# Mutating a nanobody against a PanM family protein

The target is a PanM family protein from Alloalcanivorax: MPITVEFHPSRPELAQTFAQVLRDDPDYAAELELTLQEGAANGGEIAAAHFNGRPVGVAVLHGDNLAWMVIHPATRGRGVGRDFLRGIEAKLGHGVTLPGKCRRG

The starting nanobody, numbered sequentially along its chain, is: QVQLVETGGGLVQPGGSLRLSCTASGFPFKYYNMTWYRQAPGKQRELVAVISSTGNGTNYTDSVRGRFTISRDNTKNMVYLQMNSLKPEDTAVYYCNVLGNESWGQGTQVTVSS

In silico complex, binder last:
Amino acid sequence: MPITVEFHPSRPELAQTFAQVLRDDPDYAAELELTLQEGAANGGEIAAAHFNGRPVGVAVLHGDNLAWMVIHPATRGRGVGRDFLRGIEAKLGHGVTLPGKCRRG
Amino acid sequence: QVQLVETGGGLVQPGGSLRLSCTASGFPFKYYNMTWYRQAPGKQRELVAVISSTGNGTNYTDSVRGRFTISRDNTKNMVYLQMNSLKPEDTAVYYCNVLGNESWGQGTQVTVSS
Repeated sequence: MPITVEFHPSRPELAQTFAQVLRDDPDYAAELELTLQEGAANGGEIAAAHFNGRPVGVAVLHGDNLAWMVIHPATRGRGVGRDFLRGIEAKLGHGVTLPGKCRRG
Repeated sequence: QVQLVETGGGLVQPGGSLRLSCTASGFPFKYYNMTWYRQAPGKQRELVAVISSTGNGTNYTDSVRGRFTISRDNTKNMVYLQMNSLKPEDTAVYYCNVLGNESWGQGTQVTVSS
């Protein structure tokens, strides 16, 4: 699926933007809300993947550290997560680290 | 490899206090929110408290809100859980972890009983 990747300043309004992406992952939804309340602390940024203007992925970054990533349940198993990761790396200009199994989808 | 080592559990009377510690290694700790979980015998592991990467944001499950306090020290890669006004229903093995990691420490037993 051709996705676009954008980076957003961390702000509380973004929680609603990704509600459908996180609909099956309430622990990650709660984690995102906590992270958004901190704003740009520790270099905090939100990466978003879109397909046809709709959110299909969300990730939290701190500088060049990718903390976690969640793919929209309806788009899993279609290469979105791999493409999202590639898009993040392309925007940053270098590879990123994703510890363990901190990716949903 | 993520490694989590929990300490500080013990036997206490109802109304008592304990402070749990978690030493974390194998990942860039200061960038991650950290969570305490607990598992009572015969039950699923449940979230107790979460603390943001900076330590400035916290959240708690309803049954512990106002009694438990999560904190962290990013210079020591440590997370803490101060548990006050303990009740028998708090009896469980307590674990710390980072969201999405499937490897667990041994946990620390907390037993609240007369």

All structures and mutation effects here are computed predictions rather than experimental measurements.

## G55K

The binder's G55, in CDR2, only grazes the target's E38. What does a lysine do here?

Predicted affinity falls sharply, and the candidate has no reliable placement on the target. Lysine could in principle pair with glutamate, but the loop may need glycine's backbone freedom.

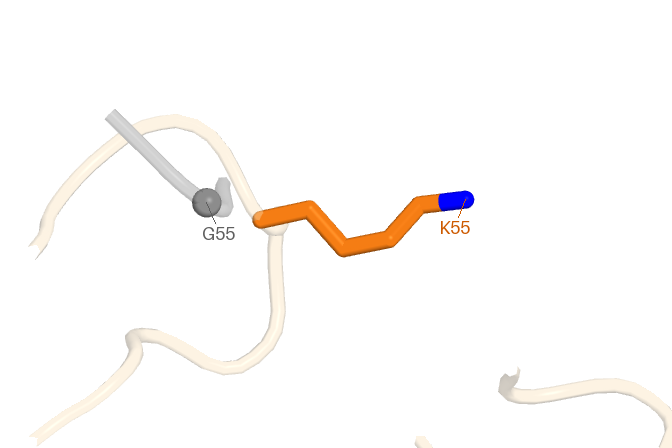
Close-up of G55K, with the old side chain gray and the new one orange; target residues, blue in these views, are too distant to appear. These views use one predicted model apiece and draw its polar contacts as dashes; a bond that most other predictions lack is treated as absent in the text.

## P28S + S52R

In the template, the best design so far, CDR1's P28 brushes target N65, while CDR2's S52 rests against target L34 and E38 and hydrogen-bonds to the latter. How do serine and arginine fare?

The pair is predicted to diminish binding greatly, leaving no credible binding mode. Arginine may be too long to fit against the target helix, though this candidate cannot separate the mutations.

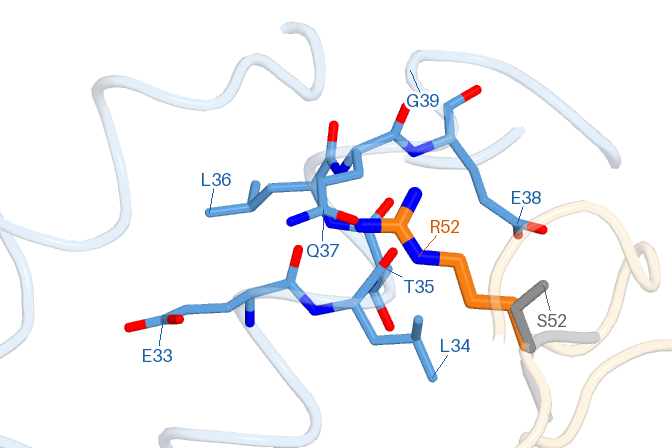
S52R laid onto the earlier design's pose, with target residues E33 through G39.

## P28S

What happens when the binder's P28, with its light touch on target N65, becomes serine on its own?

Predicted affinity falls, though less than with the pair, suggesting that S52R added harm. S28 makes no lasting contact, and binder K30 loses its backbone hydrogen bond to target N42. A small polar residue may support CDR1 less well.

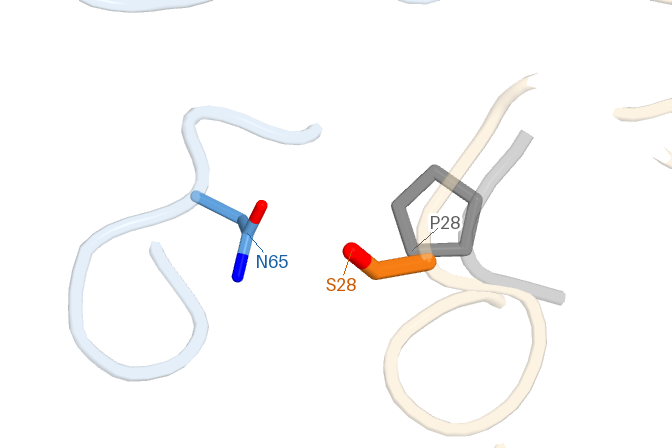
P28S beside target N65.

## L99Y

The binder's L99, in CDR3, nestles against the target's helical D27, Y28 and E31. What follows from swapping it for tyrosine?

Predicted affinity drops steeply, and no dependable complex emerges. The site probably suits leucine's size and shape better than a long, rigid ring.

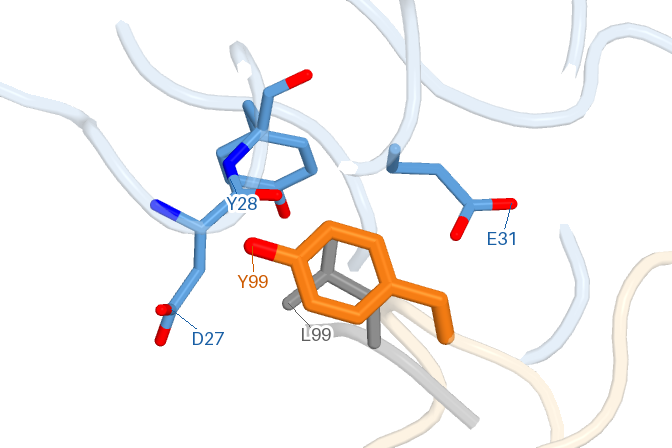
L99Y with target D27, Y28 and E31.

## G55I + G100Q

Binder G55 skims target E38, and CDR3's G100 skims target Y28, K101 and C102. What if both gain side chains?

This is predicted to diminish binding severely, and the candidate's position becomes uncertain. Given the lysine result, G55I is a plausible cause, but glutamine's share is unknown.

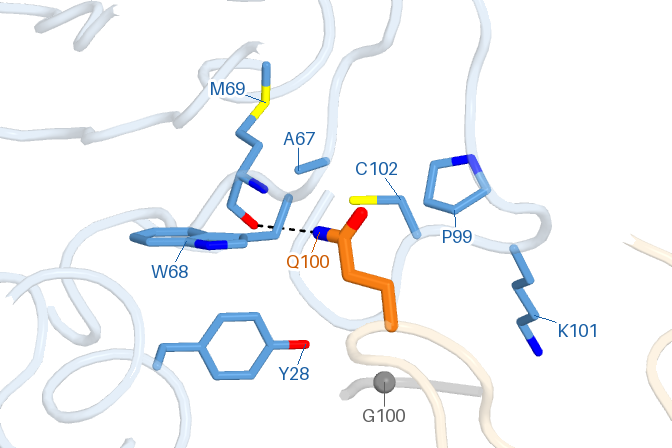
G100Q among target Y28, A67, W68, P99, K101 and C102.

## T58M

The binder's T58, in CDR2, makes marginal contact with target L34. Does methionine change anything?

Predicted affinity holds about level, so the template is kept. M58 touches the leucine just as lightly, suggesting a peripheral position.

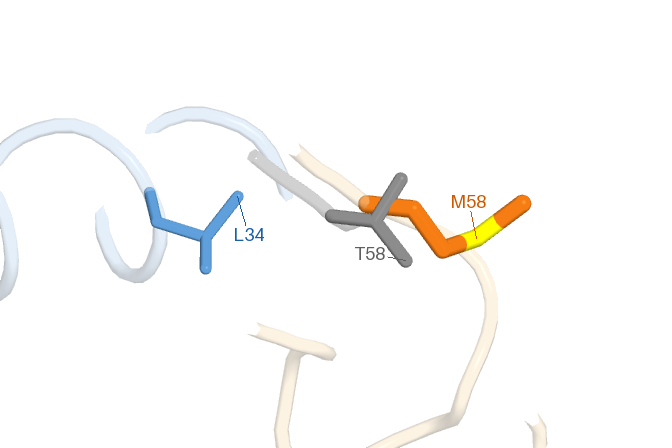
T58M near target L34.

## Y32G

CDR1's Y32 hydrogen-bonds to target N65 and lies against N65, A67 and P99. How does the binder respond to glycine here?

A large fall in predicted affinity follows, with no trustworthy docking arrangement. Glycine removes the whole side chain and may also loosen CDR1, so the lost contacts need not be the explanation.

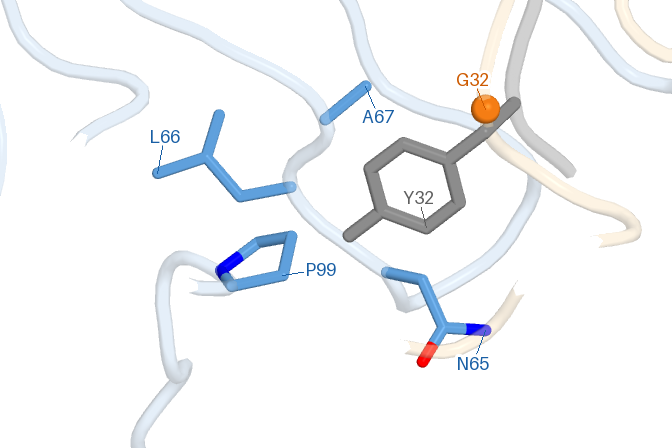
Y32G with target N65, L66, A67 and P99.

## S52G

Binder S52 sits against target L34 and hydrogen-bonds to E38. What is the effect of trimming it to glycine?

The mutation is predicted to diminish binding. G52 only grazes those residues. Binder N33 gains contact with target L34, and binder G57 gains a backbone hydrogen bond to target E38, but these apparently cannot replace a small polar side chain.

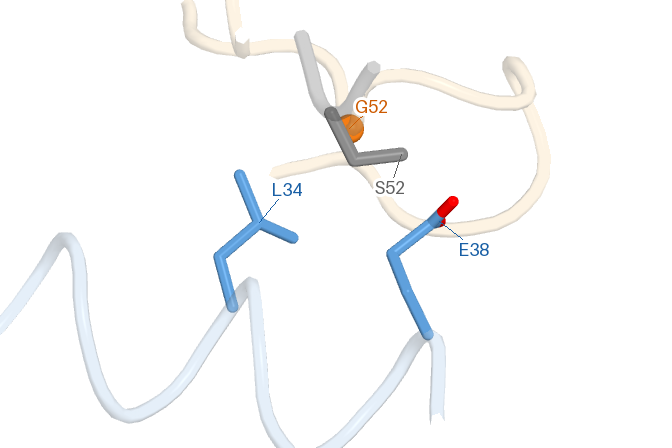
S52G with target L34 and E38.

## S52N

And what if the same binder serine, next to target L34 and E38, becomes asparagine?

Predicted affinity rises, and this candidate becomes the template. N52 stays against both residues and hydrogen-bonds to the backbone of target L34, while binder S53 gains a backbone hydrogen bond to target E38. The amide seems just long enough to reach the helix backbone without crowding it.

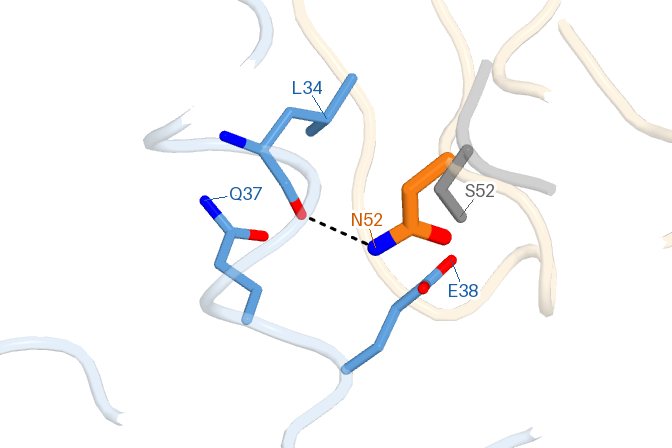
S52N with target L34, Q37 and E38.

## K30R + E102I

CDR1's K30 forms a backbone hydrogen bond to target N42, and CDR3's E102 leans on target K101. What do arginine and isoleucine bring?

Together they are predicted to diminish binding heavily, and the model finds no convincing fit. Arginine preserves the positive charge, whereas isoleucine removes a negative one near a target lysine. That makes E102I suspect, although neither mutation is tested alone.

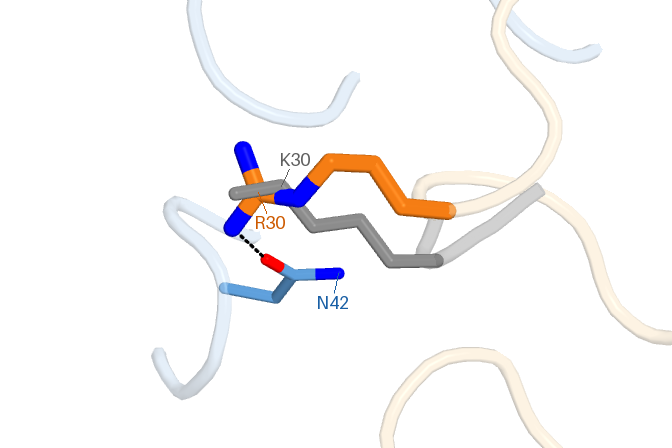
K30R beside target N42.

## N52S + E102S

Binder N52 bonds to the backbone of target L34 and touches E38, while binder E102 adjoins target K101. How does serine at both positions compare?

Predicted affinity plunges, and the complex is no longer well defined. The starting design docks with S52, so losing E102 probably matters here too, on top of surrendering asparagine's gain.

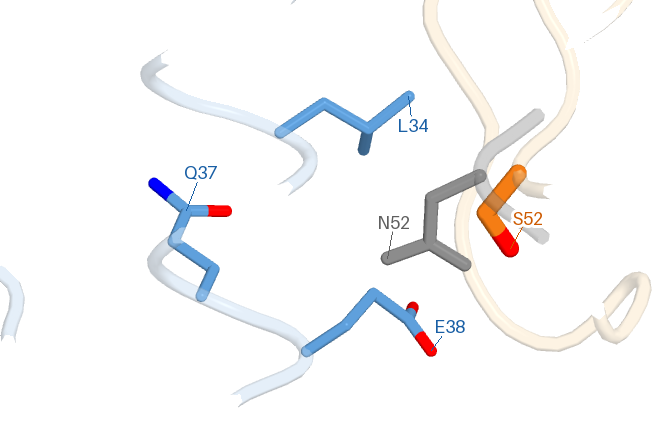
N52S with target L34, Q37 and E38.

## L99A

Binder L99 contacts target D27, Y28 and E31. Where does shortening it to alanine lead?

Predicted affinity falls a long way, with no settled orientation for the binder. Alanine probably leaves a gap where tyrosine was too bulky, pointing to a need for a medium-sized hydrophobic side chain.

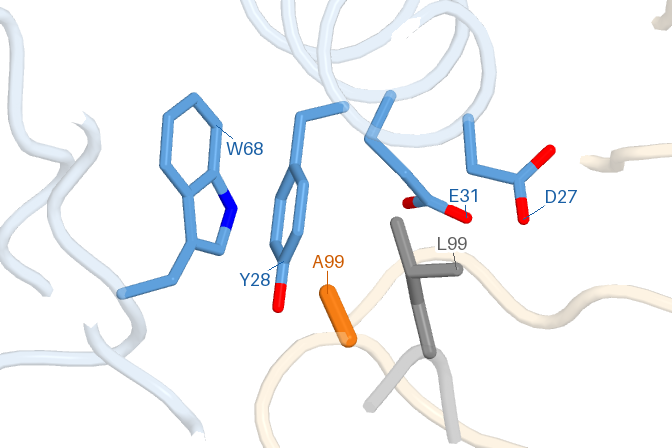
L99A with target D27, Y28, E31 and W68.

## V50A + G100T

CDR2's V50 presses against target L34, and CDR3's G100 lightly touches target Y28 and K101. What comes of shrinking one and enlarging the other?

The combination is predicted to boost binding and becomes the template. A50 now only brushes target L34, while T100 settles against target C102. Binder N56 gains a hydrogen bond to the backbone of target Q37, and binder T54 loses a backbone hydrogen bond to target E38. Threonine may fill spare room while alanine lets CDR2 shift, but neither can be credited alone.

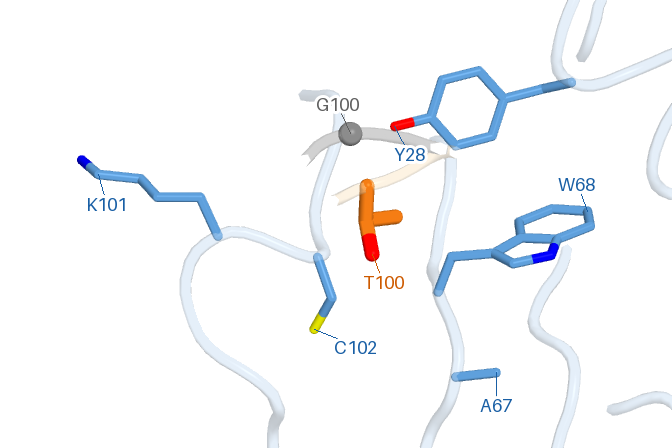
G100T among target Y28, A67, W68, K101 and C102.

## G57R

The binder's G57, in CDR2, lies at the edge of target L34 and Q37. How does arginine perform there?

It is predicted to diminish binding drastically, and no reliable complex forms in the model. A long side chain may collide with the helix or distort the binder's loop.

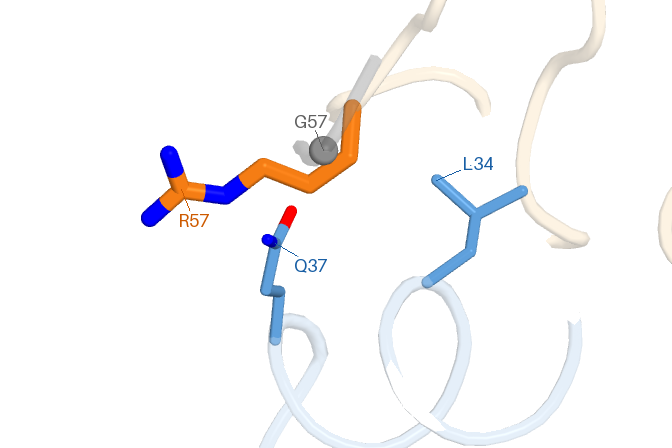
G57R near target L34 and Q37.

## T54F

CDR2's T54 rests on target E38, A41 and N42. What difference does phenylalanine make?

Predicted affinity is essentially unchanged, and the template stays. F54 touches the same residues, so there seems to be room for a ring but little benefit from it.

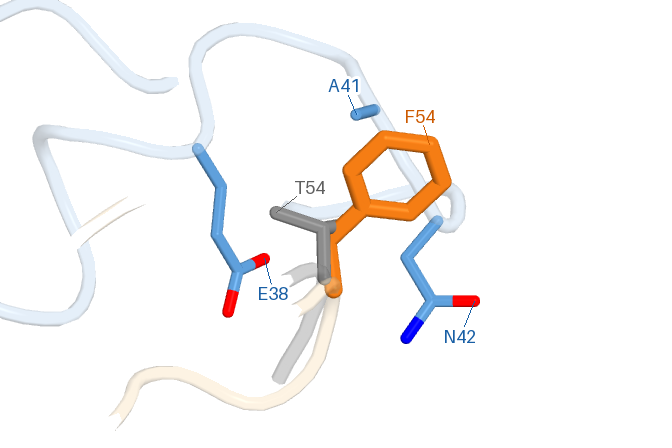
T54F with target E38, A41 and N42.

## S53Y

CDR2's S53 hydrogen-bonds to target E38 and N42, and also reaches E38 through a backbone bond. What does tyrosine do in its place?

A steep fall in predicted affinity results, and the binder cannot be placed with confidence. Tyrosine keeps a hydroxyl but holds it much farther out, probably disrupting this compact network.

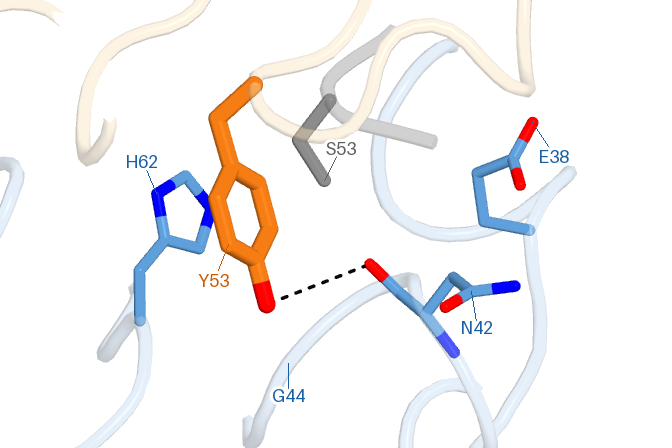
S53Y with target E38, N42, G44 and H62.

## P28L + Y32L

Binder P28 grazes target N65, while binder Y32 hydrogen-bonds to N65 and also contacts target A67 and P99. What happens with leucine at both?

Predicted affinity stays about the same, and the template is retained. L28 still brushes target N65, but L32 has no persistent contact. Binder N33 loses its hydrogen bond to the backbone of target E31, and binder T54 loses touch with target A41. The contacts do not explain the even result. Perhaps leucines support CDR1 in a way that serine and glycine do not.

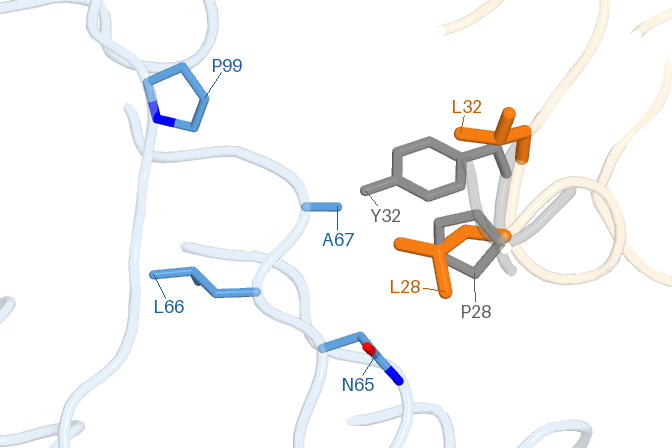
Y32L and P28L with target N65, L66, A67 and P99.

## V50A + S52N + G100T

The best design carries these mutations and is predicted to bind far better than the start, with moderate confidence in its modelled interface: QVQLVETGGGLVQPGGSLRLSCTASGFPFKYYNMTWYRQAPGKQRELVAAINSTGNGTNYTDSVRGRFTISRDNTKNMVYLQMNSLKPEDTAVYYCNVLTNESWGQGTQVTVSS

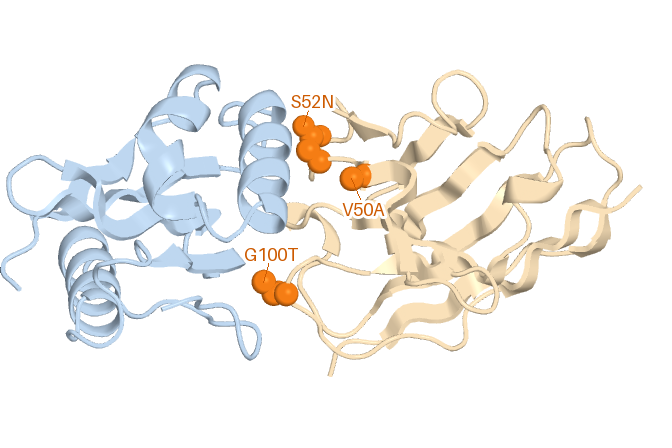
The whole final complex, with the target pale blue, the binder pale orange and the side chains that differ from the start as orange spheres.

## What this target wants from a binder

The predictions favor compact polar side chains along the target's E31 to N42 stretch. Binder N33 bonds to target E31 and T35, N52 to the backbone of target L34, S53 to target E38 and N42, and N56 to the backbone of target Q37. In CDR3, they favor a medium-sized hydrophobic residue, L99, against target D27, Y28 and E31. T100 against target C102 is favored together with A50, and binder E102 seems worth keeping, although it makes no firm contact in the final model.

In CDR1, binder K30, Y31 and Y32 cover the target around N42, H62 and N65. Leucines at binder positions 28 and 32 are tolerated together, whereas serine at 28 or glycine at 32 lowers predicted affinity. Binder positions 54 and 58 accept larger residues without predicted gain. The predictions argue against replacing binder G55 or G57 with large side chains, adding much bulk at 52 or 53, stripping 52 to glycine, or making 99 much larger or smaller.